The target is the flagellar FliJ protein from Hyphomicrobium, a long helical protein whose relatives work in flagellar export. The binder is a 73-residue minibinder. Every structure and every outcome described here was computed, not measured, so whether any of these designs binds in reality is unknown.

Target sequence: MRDRVKTLKRVLQVQKKLHALEELKYVRLKQKVQQCQDDQRDLTNSLSSEDALHGLFLDMTVRRVQALRLEEARLAPLIEAQQRVLSEHGARLSNSERLSAELGEELKRTDERLELERLLEAGFAQSGASSEQDR

Starting binder sequence: GKEERRREIIAQMMRTWFEVLDLILAIKRIERRLASGSSEDPEEDRRELRILKRRLKEAKEKLKRLQREYKAA

Here is the predicted structure of the unmutated complex.
């Protein structure tokens, strides 16, 4: 019982660390998307405020905005996949926390029972020794 | 000849235009960082911003010169 509880607590700590790493990956993906969106906005706004050269430079700028849109689209499924990874890790972490708590409570009840048994045995031994006077 | 010079001028204009776009993005990133209070070193950011804005002005002036040269060629 006690060794099993210690093992589950070690597994729990590892699961917490793994979950934190996946959260960091999710945050980094979200930051990449935000940068893509900011860059698209900045380039689009620059077109409305600049005297763009005929055709060629407008086309080049539009192509760069389109490349940023494609990168944003490429990142979208990666974010969705990372959300699923986080949900799975979160569920495993929650289950491990619940099991650890249940086994911890069982260990407490076992320790209380053994302590009671020890106290009863000590009292019984004292009573038995006192009452064995003939014998 | 004349066609080779025009092609070279166009190539320079394209490189300068890409530089203009890169400078715009760099400037906006610094401006957002300063505005949001997330800058680790605001005085260094303000100094870099002044440098980038000067470079942007110079690149735009270079682009205007190249446009005139292309028309004259």
């Amino acid at each position: 019982m006690r060794d099993r509880v210690k093992t589950l607590k070690r597994v729990l700590q590892v699961q917490k660390k793994l979950h934190a790493l996946e959260e960091l990956k999710y945050v980094r993906l979200k930051q990449k998307v935000q940068q893509c969106q900011d860059d698209q906005r900045d380039l689009t706004n620059s077109l409305s405020s600049e005297d763009a050269l005929h055709g060629l430079f407008l086309d080049m700028t539009v192509r760069r905005v389109q490349a940023l849109r494609l990168e944003e689209a490429r990142l979208a499924p990666l974010i969705e996949a990372q959300q699923r990874v986080l949900s799975e890790h979160g569920a495993r972490l929650s289950n491990s926390e619940r099991l650890s708590a249940e086994l911890g409570e069982e260990l407490k009840r076992t320790d209380e029972r053994l302590e009671l048994e020890r106290l009863l045995e000590a009292g019984f031994a004292q009573s038995g020794a006192s009452s064995e006077q003939d014998r | 000849g004349k066609e080779e010079r025009r092609r070279e001028i166009i190539a320079q204009m394209m490189r300068t235009w890409f530089e203009v776009l890169d400078l715009i993005l760099a400037i906006k990133r610094i401006e957002r960082r300063l505005a949001s209070g997330s800058s680790e070193d605001p005085e260094e950011d303000r100094r870099e911003l002044r440098i980038l804005k000067r470079r942007l002005k110079e690149a735009k002036e270079k682009l205007k010169r190249l446009q005139r040269e292309y028309k004259a060629a």

The site on FliJ poses a mixed chemical problem. One stretch is acidic, with the target's Asp38, Asp39 and Asp42 close together and Arg41 among them. Further along, the surface turns oily, with Leu53, Leu56, Phe57 and Met60, and the target's Arg64 adds a positive charge beyond Leu43 and Thr61. A binder has to answer charge with opposite charge in some places and cover greasy surface in others, often with neighboring side chains on the same helix.

The starting design did this mainly with its first helix. Met13, Met14, Trp17 and Phe18 covered Phe57 and Met60, Leu21 and Leu25 reached Leu43, and Asp22, Arg29 and Arg32 made salt bridges. From the second helix, only Leu63 made firm contact, against Leu53 and Phe57. Each trial below was compared with the working design, meaning the best version so far.

## Trial 1: leucine 25 to alanine

This edit was strongly disfavored by the calculation, and the working design stayed as it was. Leu25 sits in the binder's first helix, where it had packed against the target's Asp39 and Leu43. With alanine there, the model could not place the binder reliably, so no new contacts can be read. The likely reason is size: alanine is too small to fill the space leucine had covered.

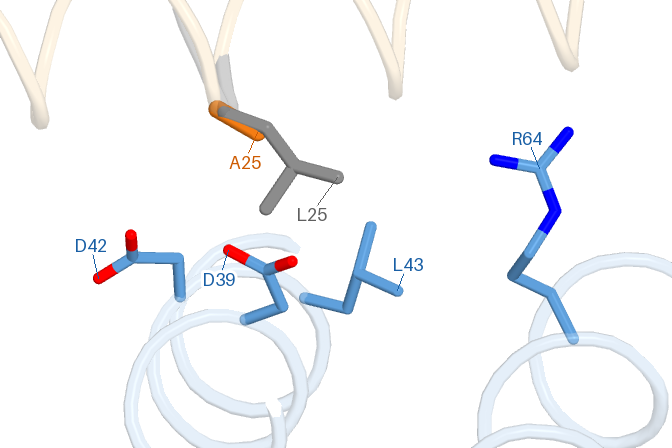
Leucine 25 to alanine, with the old side chain in gray, the new one in orange and the target's Asp39, Asp42, Leu43 and Arg64 in blue. Each close-up shows one of several predicted models, with close polar atoms joined by dashes; the description keeps to bonds found in a majority of the models.

## Trial 2: leucine 63 to tryptophan

The edited binder was predicted to bind much more weakly, so it was not carried forward. Leu63, in the second helix, had rested against the target's Leu53 and Phe57. Tryptophan is also oily, but the model gave no trustworthy placement for it. Its much larger ring system probably did not fit where leucine had.

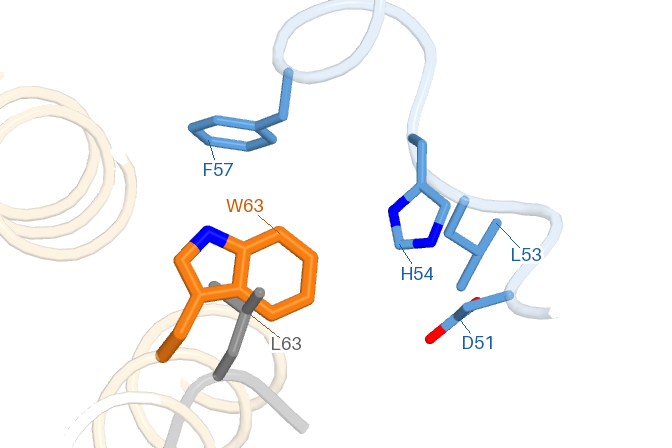
Leucine 63 to tryptophan, near the target's Asp51, Leu53, His54 and Phe57.

## Trial 3: alanine 35 to serine

By the model, this edit made almost no difference to binding, and the working design was kept. Residue 35 lies near the end of the first helix and had no lasting contact with the target, either as alanine or as serine. A small side chain replaced another small one away from the interface, which probably explains why so little changed.

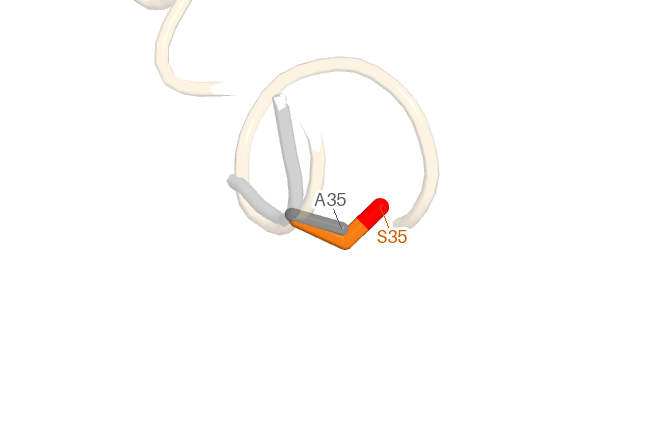
Alanine 35 to serine, at a position with no target residue close enough to be drawn.

## Trial 4: aspartate 22 to tyrosine

The modelled interaction became much weaker, and the edit was dropped. Asp22 had formed a salt bridge from the first helix to the target's Arg64. Tyrosine carries no negative charge to offer that arginine, and the loss of the charge pair is the likeliest cause. The model did not settle on a dependable position for the new side chain.

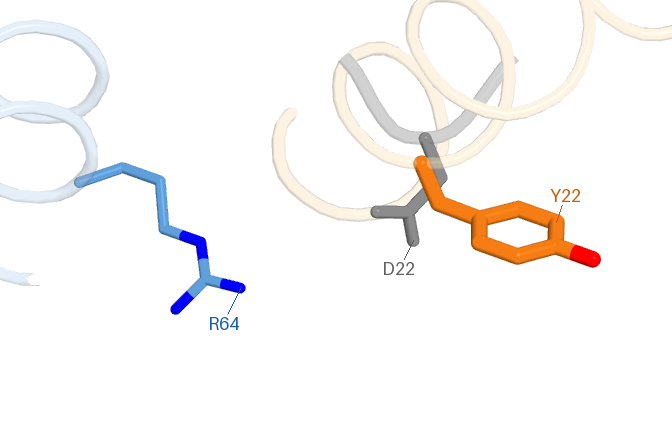
Aspartate 22 to tyrosine, facing the target's Arg64.

## Trial 5: arginine 32 to tyrosine

With this edit the binder was far less likely to bind, by the model, and the working design stood. Arg32 had made salt bridges to the target's Asp38 and Asp42, despite lying close to the like-charged Arg41. Tyrosine is neutral and could not replace those charge pairs, which probably outweighed any relief from the nearby arginine. No reliable pose emerged to show what tyrosine did instead.

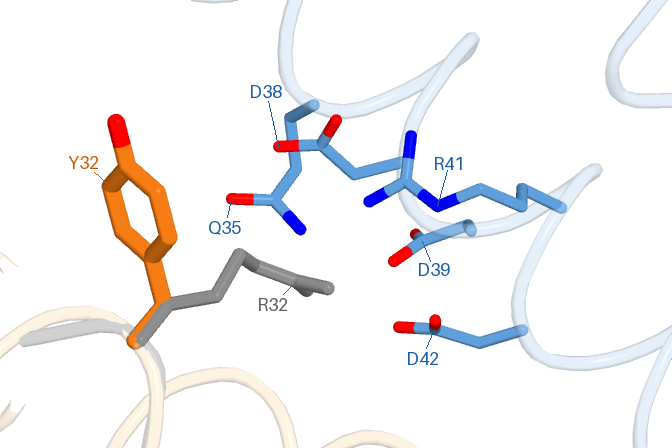
Arginine 32 to tyrosine, among the target's Gln35, Asp38, Asp39, Arg41 and Asp42.

## Trial 6: arginine 29 to glutamine

This edit was predicted to diminish binding, plainly though less drastically than the loss of Arg32's charge, and it was not kept. Arg29 had packed against the target's Gln35 and formed a salt bridge with Asp39. Glutamine still came near both residues, but only loosely. It is polar yet uncharged, so the missing positive charge beside Asp39 is the likely reason.

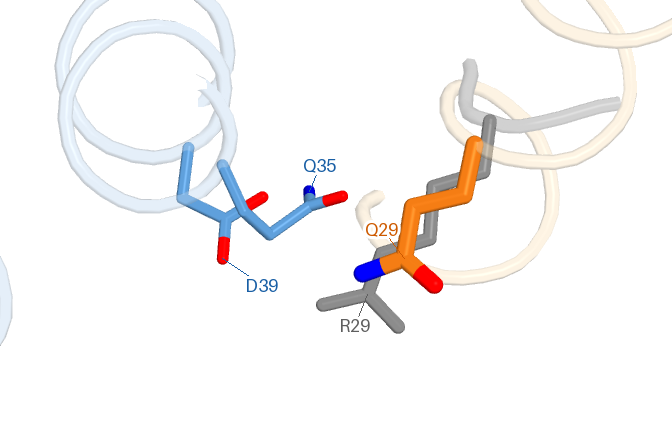
Arginine 29 to glutamine, beside the target's Gln35 and Asp39.

## Trial 7: lysine 60 to asparagine

The calculation strongly disfavored this edit, and the working design remained unchanged. Lys60 sits in the second helix and had shown no stable contact with the target. The model found no reliable placement after the change, so the contacts do not explain the size of the drop. Asparagine is shorter and lacks lysine's positive charge, but which of these mattered cannot be told from this trial.

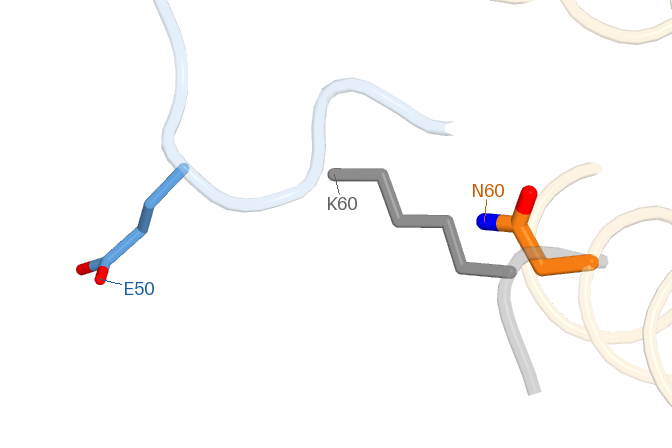
Lysine 60 to asparagine, with the target's Glu50 nearby.

## Trial 8: isoleucine 24 to alanine

The edited binder was predicted to bind much more weakly, and the edit went no further. Ile24, in the first helix, had made only glancing contact with the target's Ser46. Such a slim contact hardly accounts for so large a loss, and the alanine version had no dependable pose to examine. Lost side-chain bulk is a possible cause, but only a tentative one.

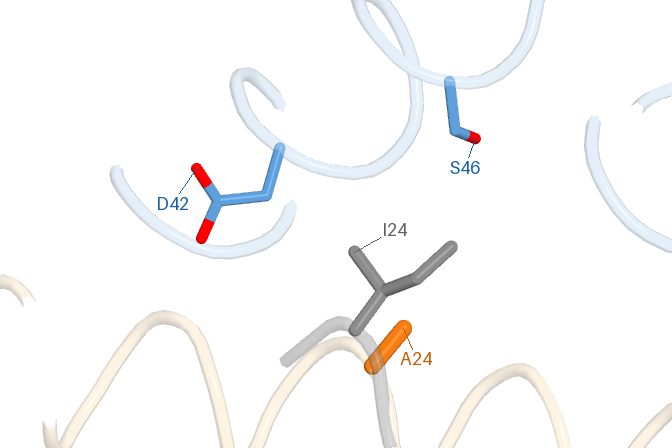
Isoleucine 24 to alanine, near the target's Asp42 and Ser46.

## Trial 9: leucine 25 to glutamine

This second edit at position 25 was also strongly disfavored by the calculation, so leucine stayed in the working design. Glutamine is closer to leucine in size than alanine is, but it is polar. Leucine had packed on the target's Asp39 and Leu43, and no reliable placement was found for its replacement. A polar group probably suits the contact with Leu43 poorly.

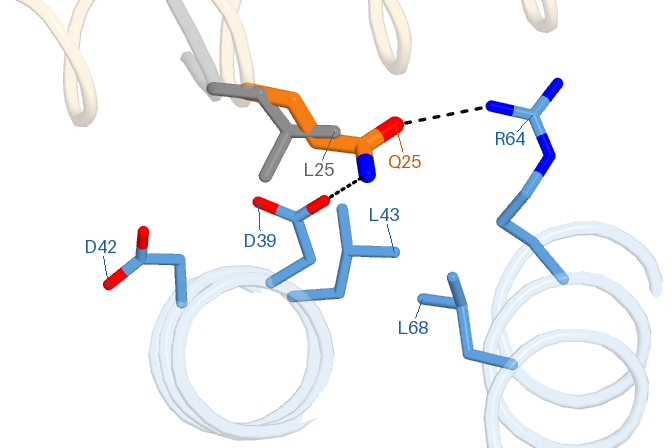
Leucine 25 to glutamine, near the target's Asp39, Asp42, Leu43, Arg64 and Leu68.

## Trial 10: lysine 28 to proline

The modelled interaction got far weaker, and the edit was discarded. Lys28 had lain against the target's Asp42 from within the first helix. Proline offers no positive charge to that aspartate, and it also tends to disrupt a helix when placed inside one. The disruption is the likelier explanation, since this helix carried most of the interface and the model no longer placed it with confidence.

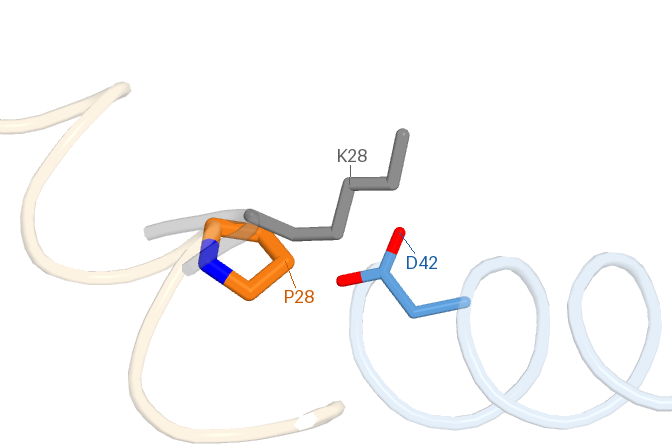
Lysine 28 to proline, opposite the target's Asp42.

## Trial 11: isoleucine 24 to tyrosine

This edit left predicted binding roughly level, and isoleucine was retained. Tyrosine 24 did gain contacts: it packed against the target's Asp42 and Ser46 and hydrogen-bonded to the backbone of Asp42. At the same time, the binder's Leu21 lost its packing on Leu43. The gain and the loss may have offset each other.

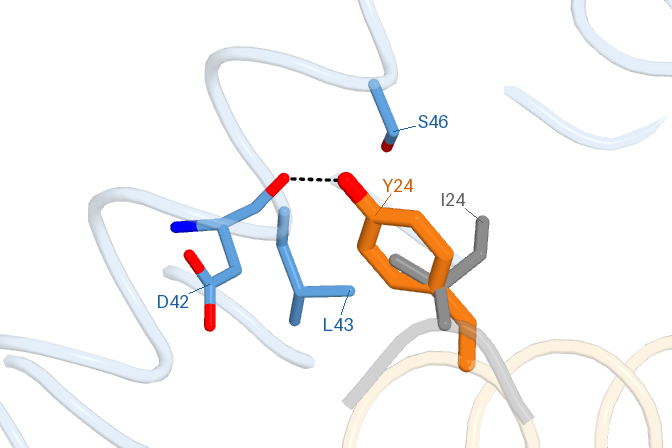
Isoleucine 24 to tyrosine, near the target's Asp42, Leu43 and Ser46.

## Trial 12: methionine 14 to valine

With valine the binder was less likely to bind, by the model, and the working design kept its methionine. Met14 had packed on the target's Met60 from the first helix, and valine still did. The listed contact therefore survived while the prediction worsened. Valine is the smaller side chain, so it probably covered less of that oily surface.

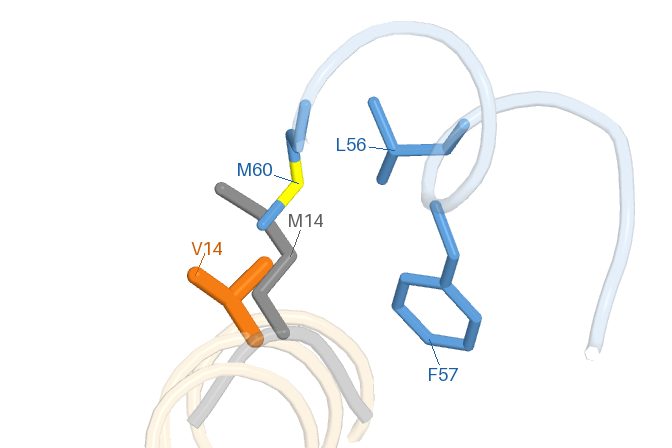
Methionine 14 to valine, near the target's Leu56, Phe57 and Met60.

## Trial 13: lysine 64 to arginine

This edit was favored by the calculation, and arginine 64 became part of the working design. Lys64, in the second helix, had made no steady contact with the target. The binder's new arginine came lightly into reach of the target's Asp51 and Leu53, while Trp17 in the first helix gained packing on His54. Arginine keeps the positive charge and is larger, which may have helped it approach the acidic Asp51.

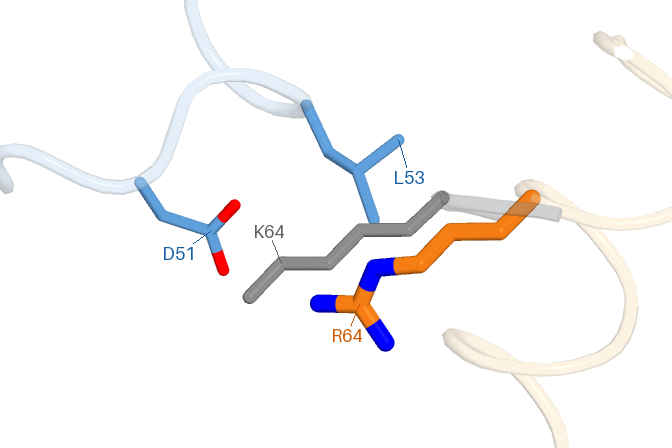
Lysine 64 to arginine, near the target's Asp51 and Leu53.

## Trial 14: aspartate 22 to tryptophan

Tested on the design carrying arginine 64, this edit was predicted to bind much more weakly, and Asp22 was kept. The salt bridge to the target's Arg64 disappeared, and tryptophan made no lasting contact in its place. As with tyrosine at this position, a large aromatic side chain without a negative charge was probably no substitute for aspartate.

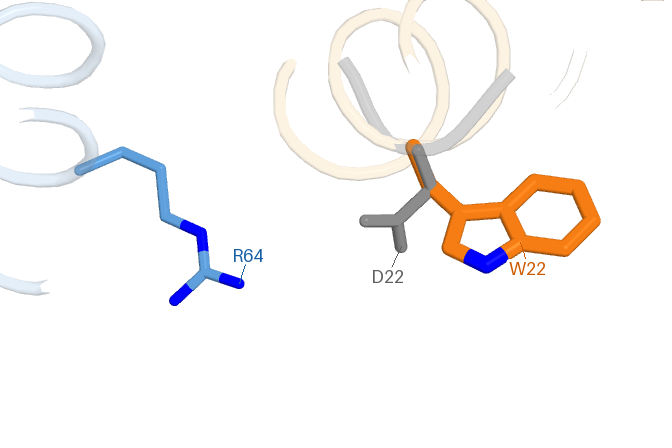
Aspartate 22 to tryptophan, facing the target's Arg64.

## Trial 15: glutamine 67 to isoleucine

The edited binder was predicted to bind more tightly, and isoleucine 67 joined arginine 64 in the working design. Gln67, in the second helix, had only brushed the target's Leu53 and Leu56. Isoleucine packed properly on Leu56, a sensible match of one oily side chain with another. Elsewhere, the binder's Leu21 gained packing on the target's Arg64, and Lys60 gained a hydrogen bond to His54.

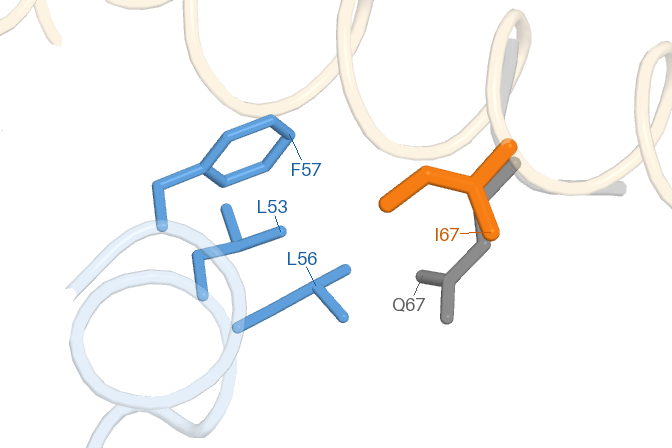
Glutamine 67 to isoleucine, near the target's Leu53, Leu56 and Phe57.

## Trial 16: methionine 13 to leucine

This edit was disfavored by the calculation, and Met13 stayed. Leucine still packed on the target's Phe57, as methionine had, so the direct contact does not explain the result. The hydrogen bond from the binder's Lys60 to His54 was lost, which may account for part of the decline.

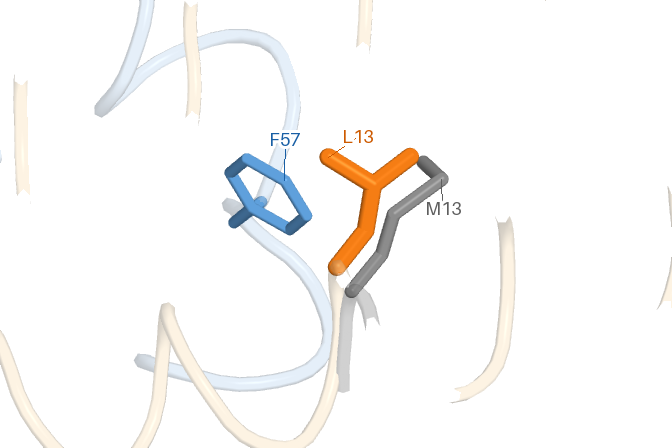
Methionine 13 to leucine, against the target's Phe57.

## The final design and what this target wants

The best design was the one reached in trial 15, carrying lysine 64 to arginine and glutamine 67 to isoleucine. The two edits together were predicted to boost binding by a large margin over the starting design.

Final binder sequence: GKEERRREIIAQMMRTWFEVLDLILAIKRIERRLASGSSEDPEEDRRELRILKRRLKEAKEKLRRLIREYKAA

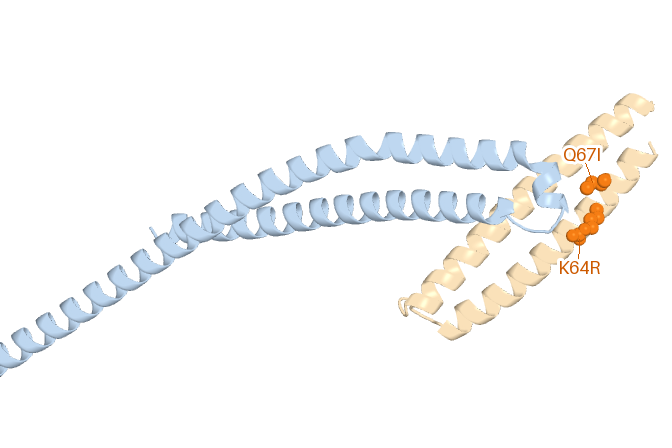
The whole final complex, with the target in pale blue, the binder in pale orange and the side chains changed from the start, arginine 64 and isoleucine 67, as orange spheres.

In the final model, the binder's Arg64 and Lys60 both formed salt bridges with the target's Asp51, and both packed on Leu53. The second helix thus took a larger share of the interface than it had at the start.

The predictions favor positive side chains facing the target's acidic stretch. Arginine did better than its neutral replacement at both 29 and 32, and a helix-compatible lysine looks safer than proline at 28. At 22 the need is reversed: aspartate pairs with the target's Arg64, and neither tyrosine nor tryptophan could stand in for it.

The oily positions call for a close fit as well as greasiness. Leucine was preferred at 25 over both a smaller and a polar side chain, and at 63 over bulky tryptophan. Methionine was preferred at 13 and 14, although the contacts only partly show why. At 24, isoleucine and tyrosine were about equal while alanine was much worse, which hints that some bulk is needed there.

On the second helix, the predictions favor arginine at 64 and an oily isoleucine at 67, and they advise against asparagine at 60. Position 35, away from the target, tolerated serine. The things to avoid, then, are removing a charge that has a partner, shrinking or overfilling an oily contact, and putting proline inside the first helix.